An antibody binding this site on an archaeal UspA domain-containing protein had to satisfy two kinds of chemistry at once: a strand offering greasy side chains and backbone hydrogen bonds, and neighbouring loops and helices carrying charges of both signs. The structures and outcomes described here were all computed, so every statement about binding is a prediction and not a measurement.

The target sequence: MQTFVLATNSETVSQTLCSYLEGVLDPEDSVYAVNSQPGGDRTPPDAVADGKAALEVVSDRLGDQVSVETYQIIRGNSPAEDIFDIAEEVDADELVIGVRKRSQTDRLIFGSVAQDIMRQSDYPMRVVPRD

The starting Fv: VH: DVQLQESGPSLVKPSQTLSLTCSVTGDSVSSGSWSWIRKFPGNRLEYMGYVSYSGRAVYNPSLKSRISITRDTSKNQYYLDLNSVTTEDTATYYCANFDFDYWGQGTLVTVSA VL: DIVLTQSPATLSVTPGNSVSLSCRASQSVFKILHWYQQKSHESPRLLIKYASELESGIPSRFRGRGRGTRFRLSINSVETEDFGMYFCQQDANYPPTFGGGTKLEIK

Predicted complex (target, then binder):
Amino acid sequence: MQTFVLATNSETVSQTLCSYLEGVLDPEDSVYAVNSQPGGDRTPPDAVADGKAALEVVSDRLGDQVSVETYQIIRGNSPAEDIFDIAEEVDADELVIGVRKRSQTDRLIFGSVAQDIMRQSDYPMRVVPRD
Amino acid sequence: DVQLQESGPSLVKPSQTLSLTCSVTGDSVSSGSWSWIRKFPGNRLEYMGYVSYSGRAVYNPSLKSRISITRDTSKNQYYLDLNSVTTEDTATYYCANFDFDYWGQGTLVTVSA
Amino acid sequence: DIVLTQSPATLSVTPGNSVSLSCRASQSVFKILHWYQQKSHESPRLLIKYASELESGIPSRFRGRGRGTRFRLSINSVETEDFGMYFCQQDANYPPTFGGGTKLEIK
């Protein structure tokens, strides 16, 4: 039994992560999908709606296969801190994040949240590239 | 020192639109995000949604297409419109900032024929 | 939605005594739980954020603790100004939700 904590902020990221995980999950595995918004009252207007939709993608695609819980945190601590607090609480085995490739150079683009998670993590991580 | 003040009718008939105003002093409406929360008889609190610093709103899904939260930066106000009200919408309505550390005094709105 | 259950519904206390109020969540809210006081005919007032962080201007007789699904608010040596309603509120999963409240009243 493996427990995964997914960080997502868009339907596109969620679709990519789900496409990857569908091939590696066992039925007794657990997935905790997290949308943690930086900045409190400075959160971009669309980010809350996009995050909600992102979490719904995870529930819809993986929920029949494994246990899925979703968390949308708007008034939390920093996104990295929220992810690590969740990972500790649920005894996560791995963190799962998405990264974007630049089409012309194949360079990976990490958002500031992804960079903070990677810099501070004590957990094994799966980094799933997308276009 | 931020202060919020609700205003609007205290009585609304069923099927009408409940419309409230929050007047903000001590801060600019355009530089923050602002919420509506209501307290039903029996002390149950319900978060309704907020209008962001950019003027776009995020709503509690439970209220769906019945709710609209807007703002007017020139008047330093933001507004609640709740459509098609029933007696179950009778509550004390509060405006509050995004972090819920500043609240208005609340205004009781009764929905009755 | 995350349901917050507060107990007891009413707590009677003589001023000078200490009390403890409970808030239980239907699923983990980690530390993302806040406490509010609402006195009669007043608006809610934030007391404690993130389970245990005392808000500026709140007397130190208020103390919060807990994480996960179980939280407590303690008031040491209750004063007459402390009577009223107390609510917990979570931000772990949008939309924010509130507990049903505990009424603190004079014994």
């Amino acid at each position: 039994m493996q427990t995964f904590v997914l960080a997502t902020n868009s339907e596109t990221v969620s679709q990519t992560l789900c496409s990857y995980l569908e091939g590696v999950l066992d039925p007794e595995d657990s997935v905790y999908a997290v949308n943690s918004q930086p900045g409190g009252d400075r959160t971009p207007p669309d980010a809350v709606a996009d995050g909600k939709a992102a979490l719904e993608v995870v529930s819809d695609r993986l929920g029949d296969q494994v246990s899925v819980e979703t968390y949308q945190i708007i008034r939390g601590n920093s996104p990295a801190e929220d992810i690590f607090d969740i990972a500790e609480e649920v005894d996560a085995d791995e963190l799962v994040i998405g990264v974007r490739k630049r089409s012309q150079t194949d360079r990976l683009i990490f958002g500031s949240v992804a960079q903070d998670i990677m810099r501070q993590s004590d957990y094994p991580m799966r980094v799933v590239p997308r276009d | 020192d931020v202060q919020l003040q609700e205003s609007g009718p205290s009585l609304v008939k069923p099927s009408q639109t409940l419309s409230l105003t929050c007047s903000v002093t001590g801060d600019s409406v355009s530089s923050g995000s602002w919420s509506w929360i209501r307290k039903f008889p029996g002390n149950r609190l319900e978060y309704m949604g907020y209008v962001s610093y950019s003027g776009r709103a995020v709503y509690n899904p439970s209220l769906k297409s019945r709710i609209s939260i807007t703002r007017d930066t020139s008047k330093n106000q933001y507004y609640l419109d709740l459509n098609s009200v029933t007696t179950e919408d009778t509550a004390t309505y509060y405006c509050a900032n995004f972090d819920f550390d500043y609240w208005g005094q609340g205004t009781l709105v009764t929905v009755s024929a | 939605d995350i349901v917050l259950t507060q107990s007891p519904a009413t707590l009677s206390v003589t001023p000078g005594n200490s009390v403890s109020l409970s808030c239980r969540a239907s699923q983990s809210v980690f530390k993302i739980l806040h406490w509010y006081q609402q006195k009669s005919h007043e608006s809610p007032r934030l007391l404690i954020k993130y389970a245990s962080e005392l808000e500026s201007g709140i007397p130190s007789r208020f103390r919060g603790r807990g994480r996960g699904t179980r939280f407590r608010l303690s008031i040491n040596s209750v004063e007459t100004e402390d009577f009223g309603m107390y609510f917990c509120q979570q931000d772990a999963n949008y939309p924010p939700t509130f507990g049903g409240g505990t009424k603190l009243e004079i014994k």

Numbering is sequential along each chain and follows no antibody scheme. Binder residues are marked VH or VL, and all others belong to the target.

The first step put tyrosine in place of VL Phe30, a CDR-L1 ring lying against Tyr71, Ile86 and Glu89. The variant was predicted to be a far weaker binder than the start, which remained the working design. The tyrosine kept those neighbours and reached Asp85, but VL Gln27 lost its hold on Tyr71. The added hydroxyl may have sat poorly in this partly hydrophobic patch.

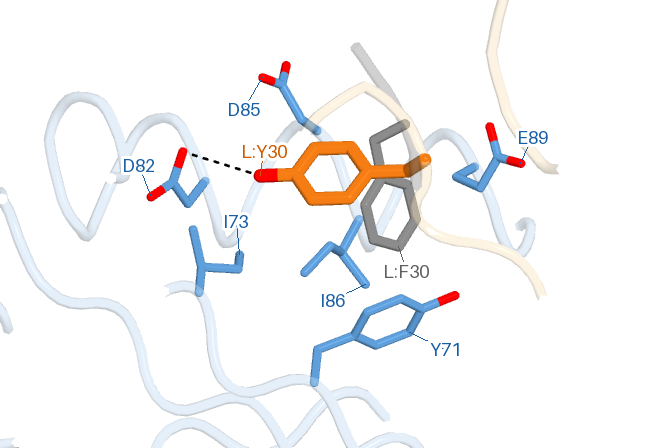
Tyrosine (orange) in place of VL Phe30 (gray), with target residues including Tyr71, Asp85, Ile86 and Glu89 in blue. Only one of the repeated predictions is pictured each time, with dashes for its possible hydrogen bonds; the text goes by what most predictions agree on, which may be fewer bonds.

Next came valine in place of VH Ser52, which rested on Pro45 from CDR-H2. The predicted effect was about neutral, and serine stayed. Valine met the same proline, apparently gaining little from its extra bulk.

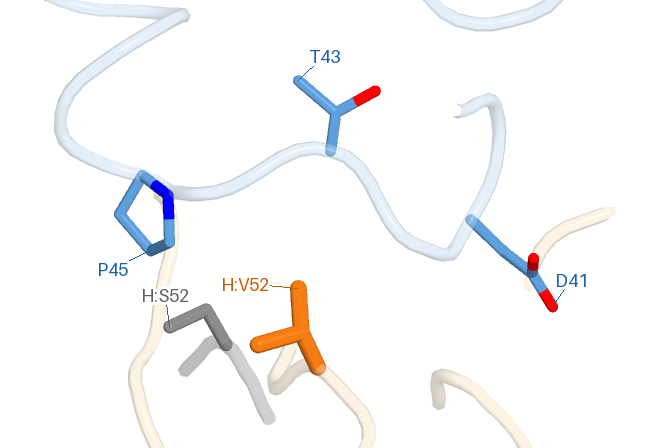
Valine in place of VH Ser52, near Asp41, Thr43 and Pro45.

Serine was then tried in place of VL Ala92, a CDR-L3 residue that only grazed Tyr71, Gln72 and Ile73. Against the working design, the variant was computed to bind far more weakly. It could not be placed reliably on the target, and the alanine's sparse contacts did not explain so large a loss.

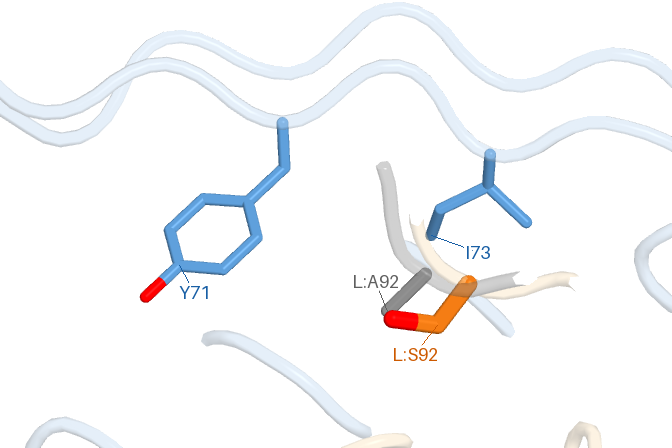
Serine in place of VL Ala92, beside Tyr71 and Ile73.

One position along, alanine went in place of VL Asp91, which lay against Arg75 and formed a salt bridge with it. Predicted affinity declined sharply. No dependable complex emerged, though leaving the arginine without this countercharge was a plausible cause.

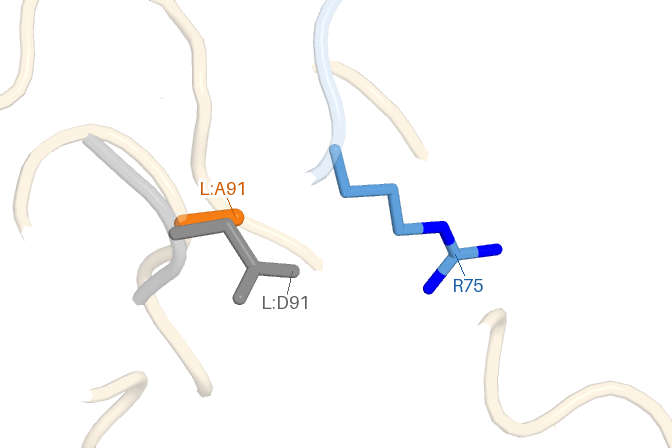
Alanine in place of VL Asp91, with Arg75.

The next substitution was tryptophan in place of VH Tyr53, whose CDR-H2 ring leaned on Arg42. When it was introduced, modelled binding held roughly steady, and it was not adopted. The tryptophan kept the packing and added a hydrogen bond to the Arg42 backbone, while VL Gln27 lost its packing on Tyr71, so gain and loss may have cancelled.

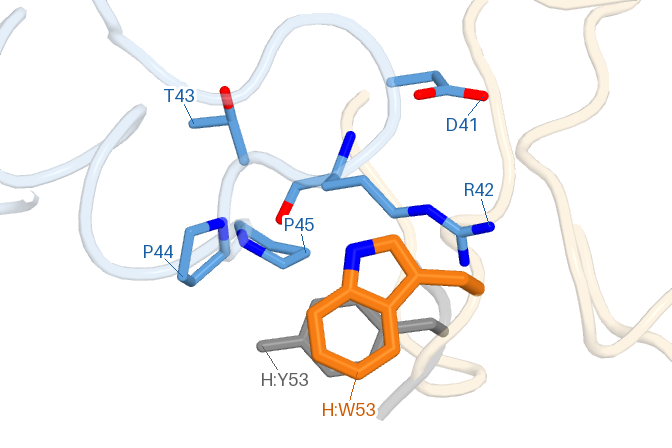
Tryptophan in place of VH Tyr53, along the stretch from Asp41 to Pro45.

A paired step put glycine in place of VH Phe100, in CDR-H3, and asparagine in place of VL Asp91. Both old residues touched Arg75. The prediction came back far worse than for the working design, with no trustworthy structure. The arginine had lost a ring and a charge together, so neither substitution could be blamed alone.

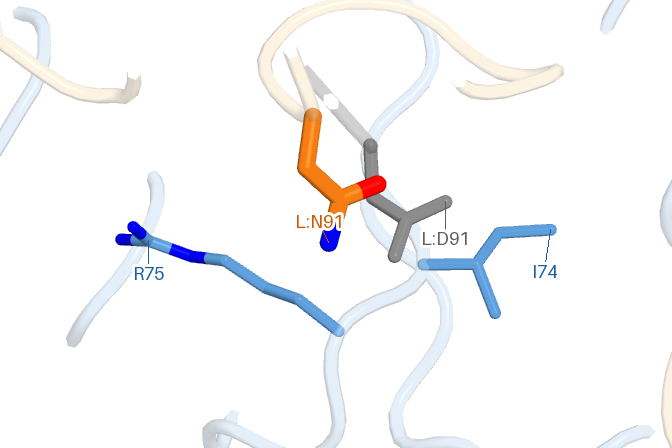
Asparagine in place of VL Asp91, with Ile74 and Arg75.

The same partners of Arg75 were changed again, with alanine in place of VH Phe100 and serine in place of VL Asp91. This variant was predicted to be a much weaker binder, and its position on the target was uncertain. Losing the acid may have been enough, given the result with alanine alone at VL 91.

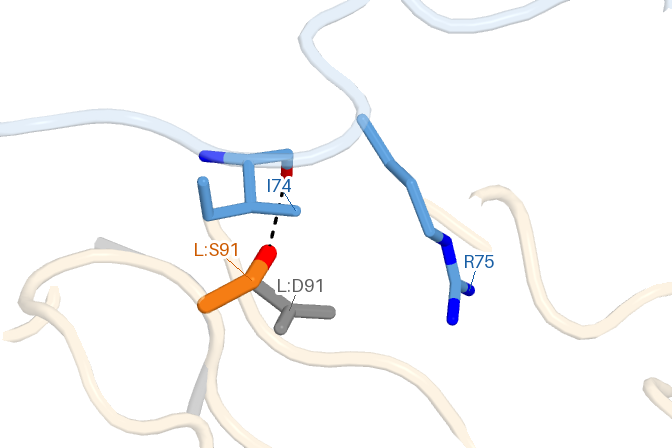
Serine in place of VL Asp91, with Ile74 and Arg75.

Arginine in place of VL Phe30 revisited the ring that covered Tyr71, Ile86 and Glu89. The computed outlook for binding was strongly negative. There was no reliable geometry to inspect, but a flexible, charged chain probably could not stand in for a nonpolar ring, even with target acids nearby.

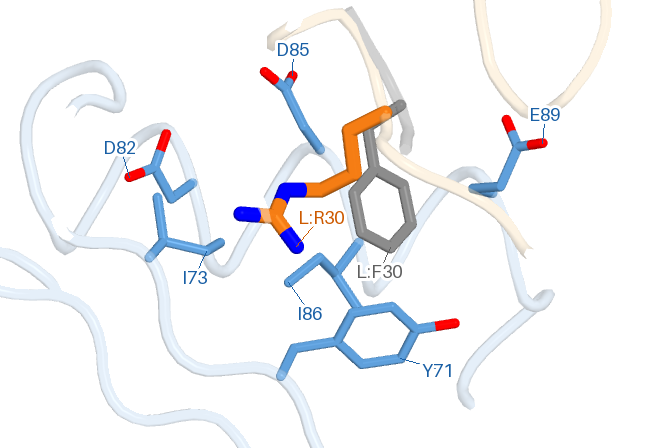
Arginine in place of VL Phe30, laid onto the earlier design's pose near Tyr71, Asp85, Ile86 and Glu89.

Histidine then went in place of VH Ser33, a CDR-H1 residue hydrogen-bonded to the Asp41 backbone. Compared with the working design, still the starting Fv, the variant was expected to bind more weakly. The histidine bonded to the Thr43 backbone instead, packing on Asp41, Arg42 and Pro45 diminished, and VH Asp27 came close to the like charge of Asp41. The larger side chain seemed to have disturbed the fit around this loop.

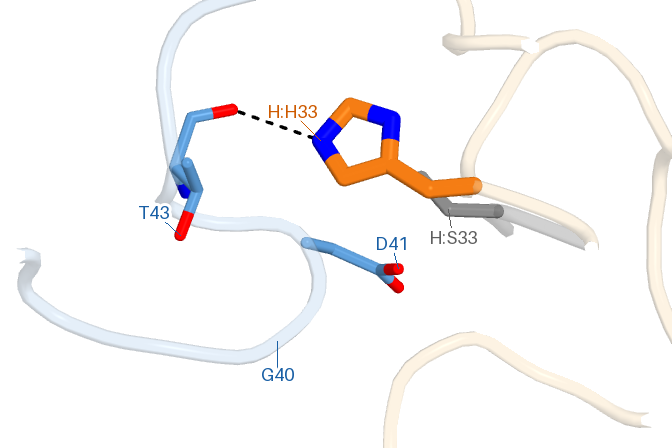
Histidine in place of VH Ser33, with Gly40, Asp41 and Thr43.

Glutamate was tried in place of VL Asp91, the salt-bridge partner of Arg75. Predicted affinity improved, and this became the working design. The bridge survived, VH Asp99 now also paired with Arg75, and VL Ala92 made a backbone hydrogen bond with Gln72, although VH Phe100 left the arginine. The longer acid probably let Arg75 settle between VH and VL carboxylates.

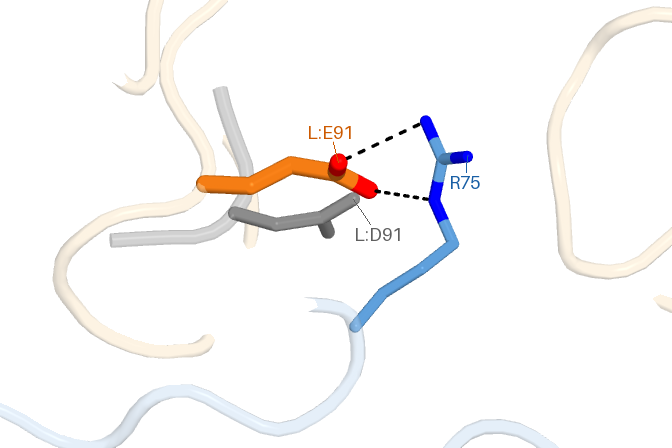
Glutamate in place of VL Asp91, with Arg75.

On that background, leucine went in place of VH Phe98, a CDR-H3 ring touching Gly40, Asp41, Ile74 and Arg75. With this substitution, modelled binding fell steeply, and phenylalanine stayed. Leucine retained only Asp41, and a new salt bridge from VL Lys31 to Asp85 did not compensate. The ring appeared necessary to span the two target loops.

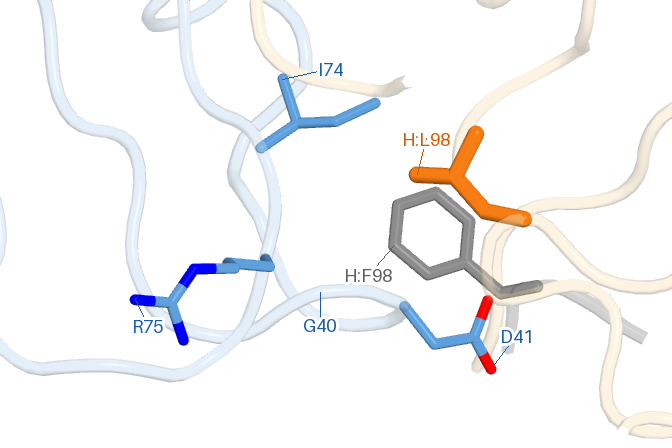
Leucine in place of VH Phe98, among Gly40, Asp41, Ile74 and Arg75.

The following step combined phenylalanine in place of VH Tyr53, then touching Asp41 and Arg42, with tyrosine in place of VH Asp99, then salt-bridged to Arg75. The prediction was better than for the working design, and both were carried forward. VH Phe53 stayed on Arg42, while VH Tyr99 lay against Asp41 and Arg75 and hydrogen-bonded to the Asp41 backbone. VH Phe98 lost its contact with Arg75. The tyrosine's reach across both loops may have outweighed the lost salt bridge, but neither substitution was tested alone.

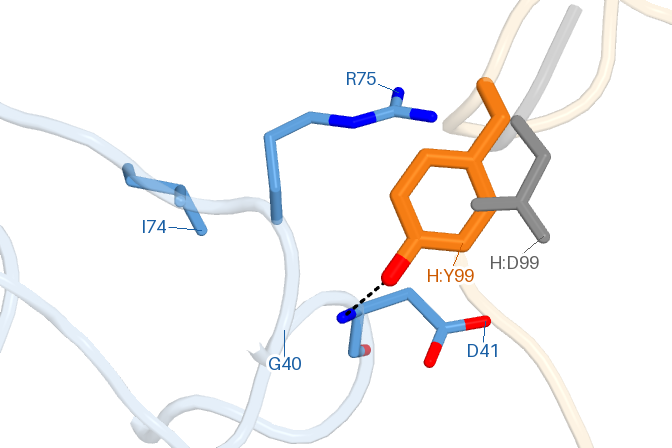
Tyrosine in place of VH Asp99, among Gly40, Asp41, Ile74 and Arg75.

Aspartate in place of VH Ser54 altered a CDR-H2 position that just brushed Pro45. The variant was predicted to be a stronger binder and became the working design. The aspartate was equally peripheral, and VL hydrogen bonds to Thr70 and Gln72 were lost, so the contacts did not account for the gain.

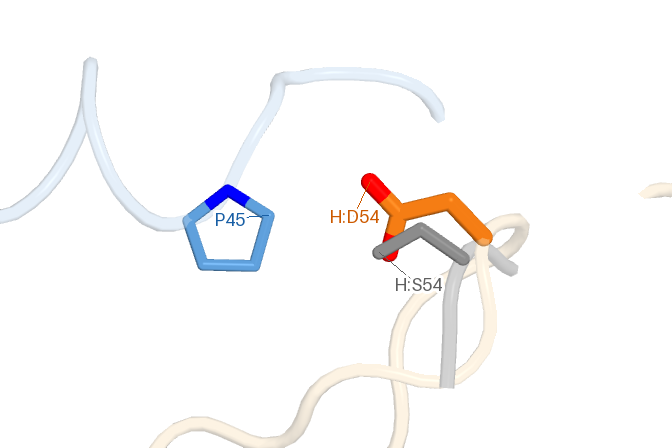
Aspartate in place of VH Ser54, near Pro45.

Methionine in place of VH Tyr50, which scarcely reached Val48, came together with tryptophan in place of VL Phe30, by now touching Tyr71, Ile86, Glu89 and Val90. The predicted effect was unfavourable, and the pair was dropped. The methionine only skimmed Ile74, the tryptophan missed Val90, and VH Tyr99 came off Arg75. An oversized ring was a possible cause, although the methionine could have contributed.

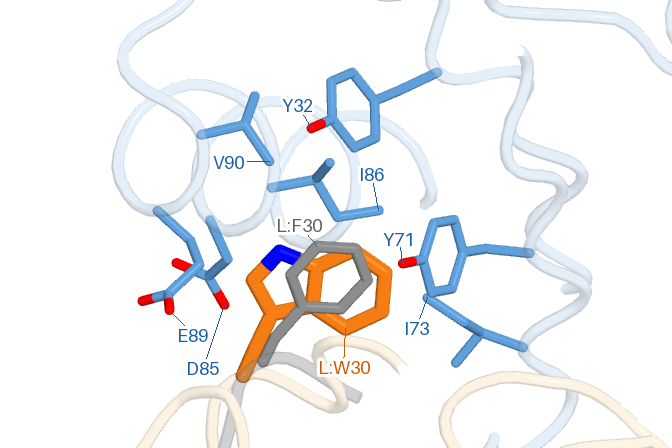
Tryptophan in place of VL Phe30, with Tyr71, Ile86, Glu89 and Val90.

Another step put threonine in place of VH Ser33, which touched Asp41 and bonded to its backbone, and tyrosine in place of VH Phe98, which sat on Asp41 and Ile74. Relative to the working design, the variant was computed to bind far more weakly, and it was set aside. Threonine kept the hydrogen bond but lost the packing. Tyrosine reached Gly40 and traded packing on Ile74 for a bond to its backbone. Losing nonpolar contact with Ile74 would fit the leucine result too, but the two effects could not be separated.

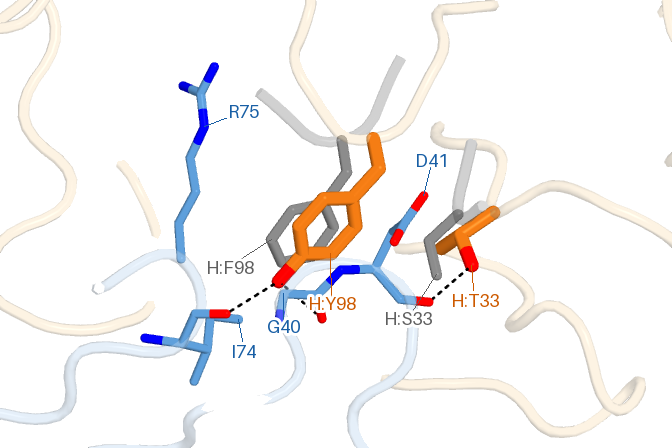
Tyrosine in place of VH Phe98 and threonine in place of VH Ser33, with Gly40, Asp41, Ile74 and Arg75.

The best design therefore carried VL Glu91 with VH Phe53, VH Asp54 and VH Tyr99. It was predicted to bind far better than the start, through a confidently modelled interface.

Its sequence: VH: DVQLQESGPSLVKPSQTLSLTCSVTGDSVSSGSWSWIRKFPGNRLEYMGYVSFDGRAVYNPSLKSRISITRDTSKNQYYLDLNSVTTEDTATYYCANFYFDYWGQGTLVTVSA VL: DIVLTQSPATLSVTPGNSVSLSCRASQSVFKILHWYQQKSHESPRLLIKYASELESGIPSRFRGRGRGTRFRLSINSVETEDFGMYFCQQEANYPPTFGGGTKLEIK

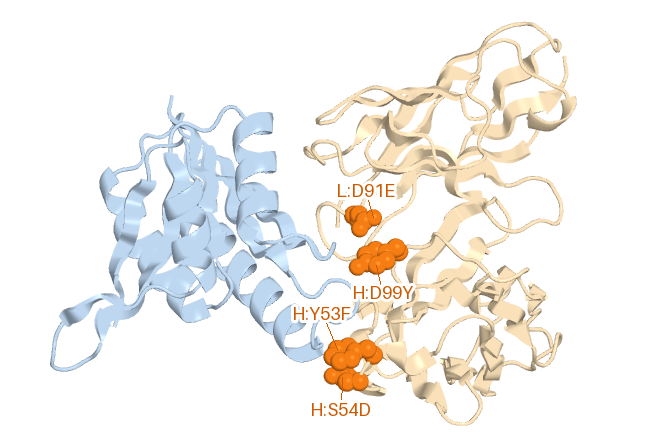
The whole final complex, with the target pale blue, the binder pale orange and side chains that differ from the start as orange spheres.

The predictions favoured plain phenylalanine rings at VL 30, over Tyr71 and the helix bearing Ile86, and at VH 98, between Asp41 and Ile74. They also favoured an acid at VL 91, preferably glutamate, probably because of Arg75, although that salt bridge was not among the final model's contacts. Along the Asp41 loop they preferred a small serine at VH 33, the pairing of VH Phe53 with VH Tyr99 and, for unclear reasons, aspartate at VH 54. The backbone bond from VL Tyr94 to Gln72 and the salt bridges from VH Arg56 to Asp46 and VL Arg67 to Glu89 appeared in both starting and final models but were never probed. On this computed evidence, the things to avoid were a neutral residue at VL 91, serine at VL 92, extra bulk at VH 33, and polar or non-aromatic replacements for the rings at VL 30 and VH 98.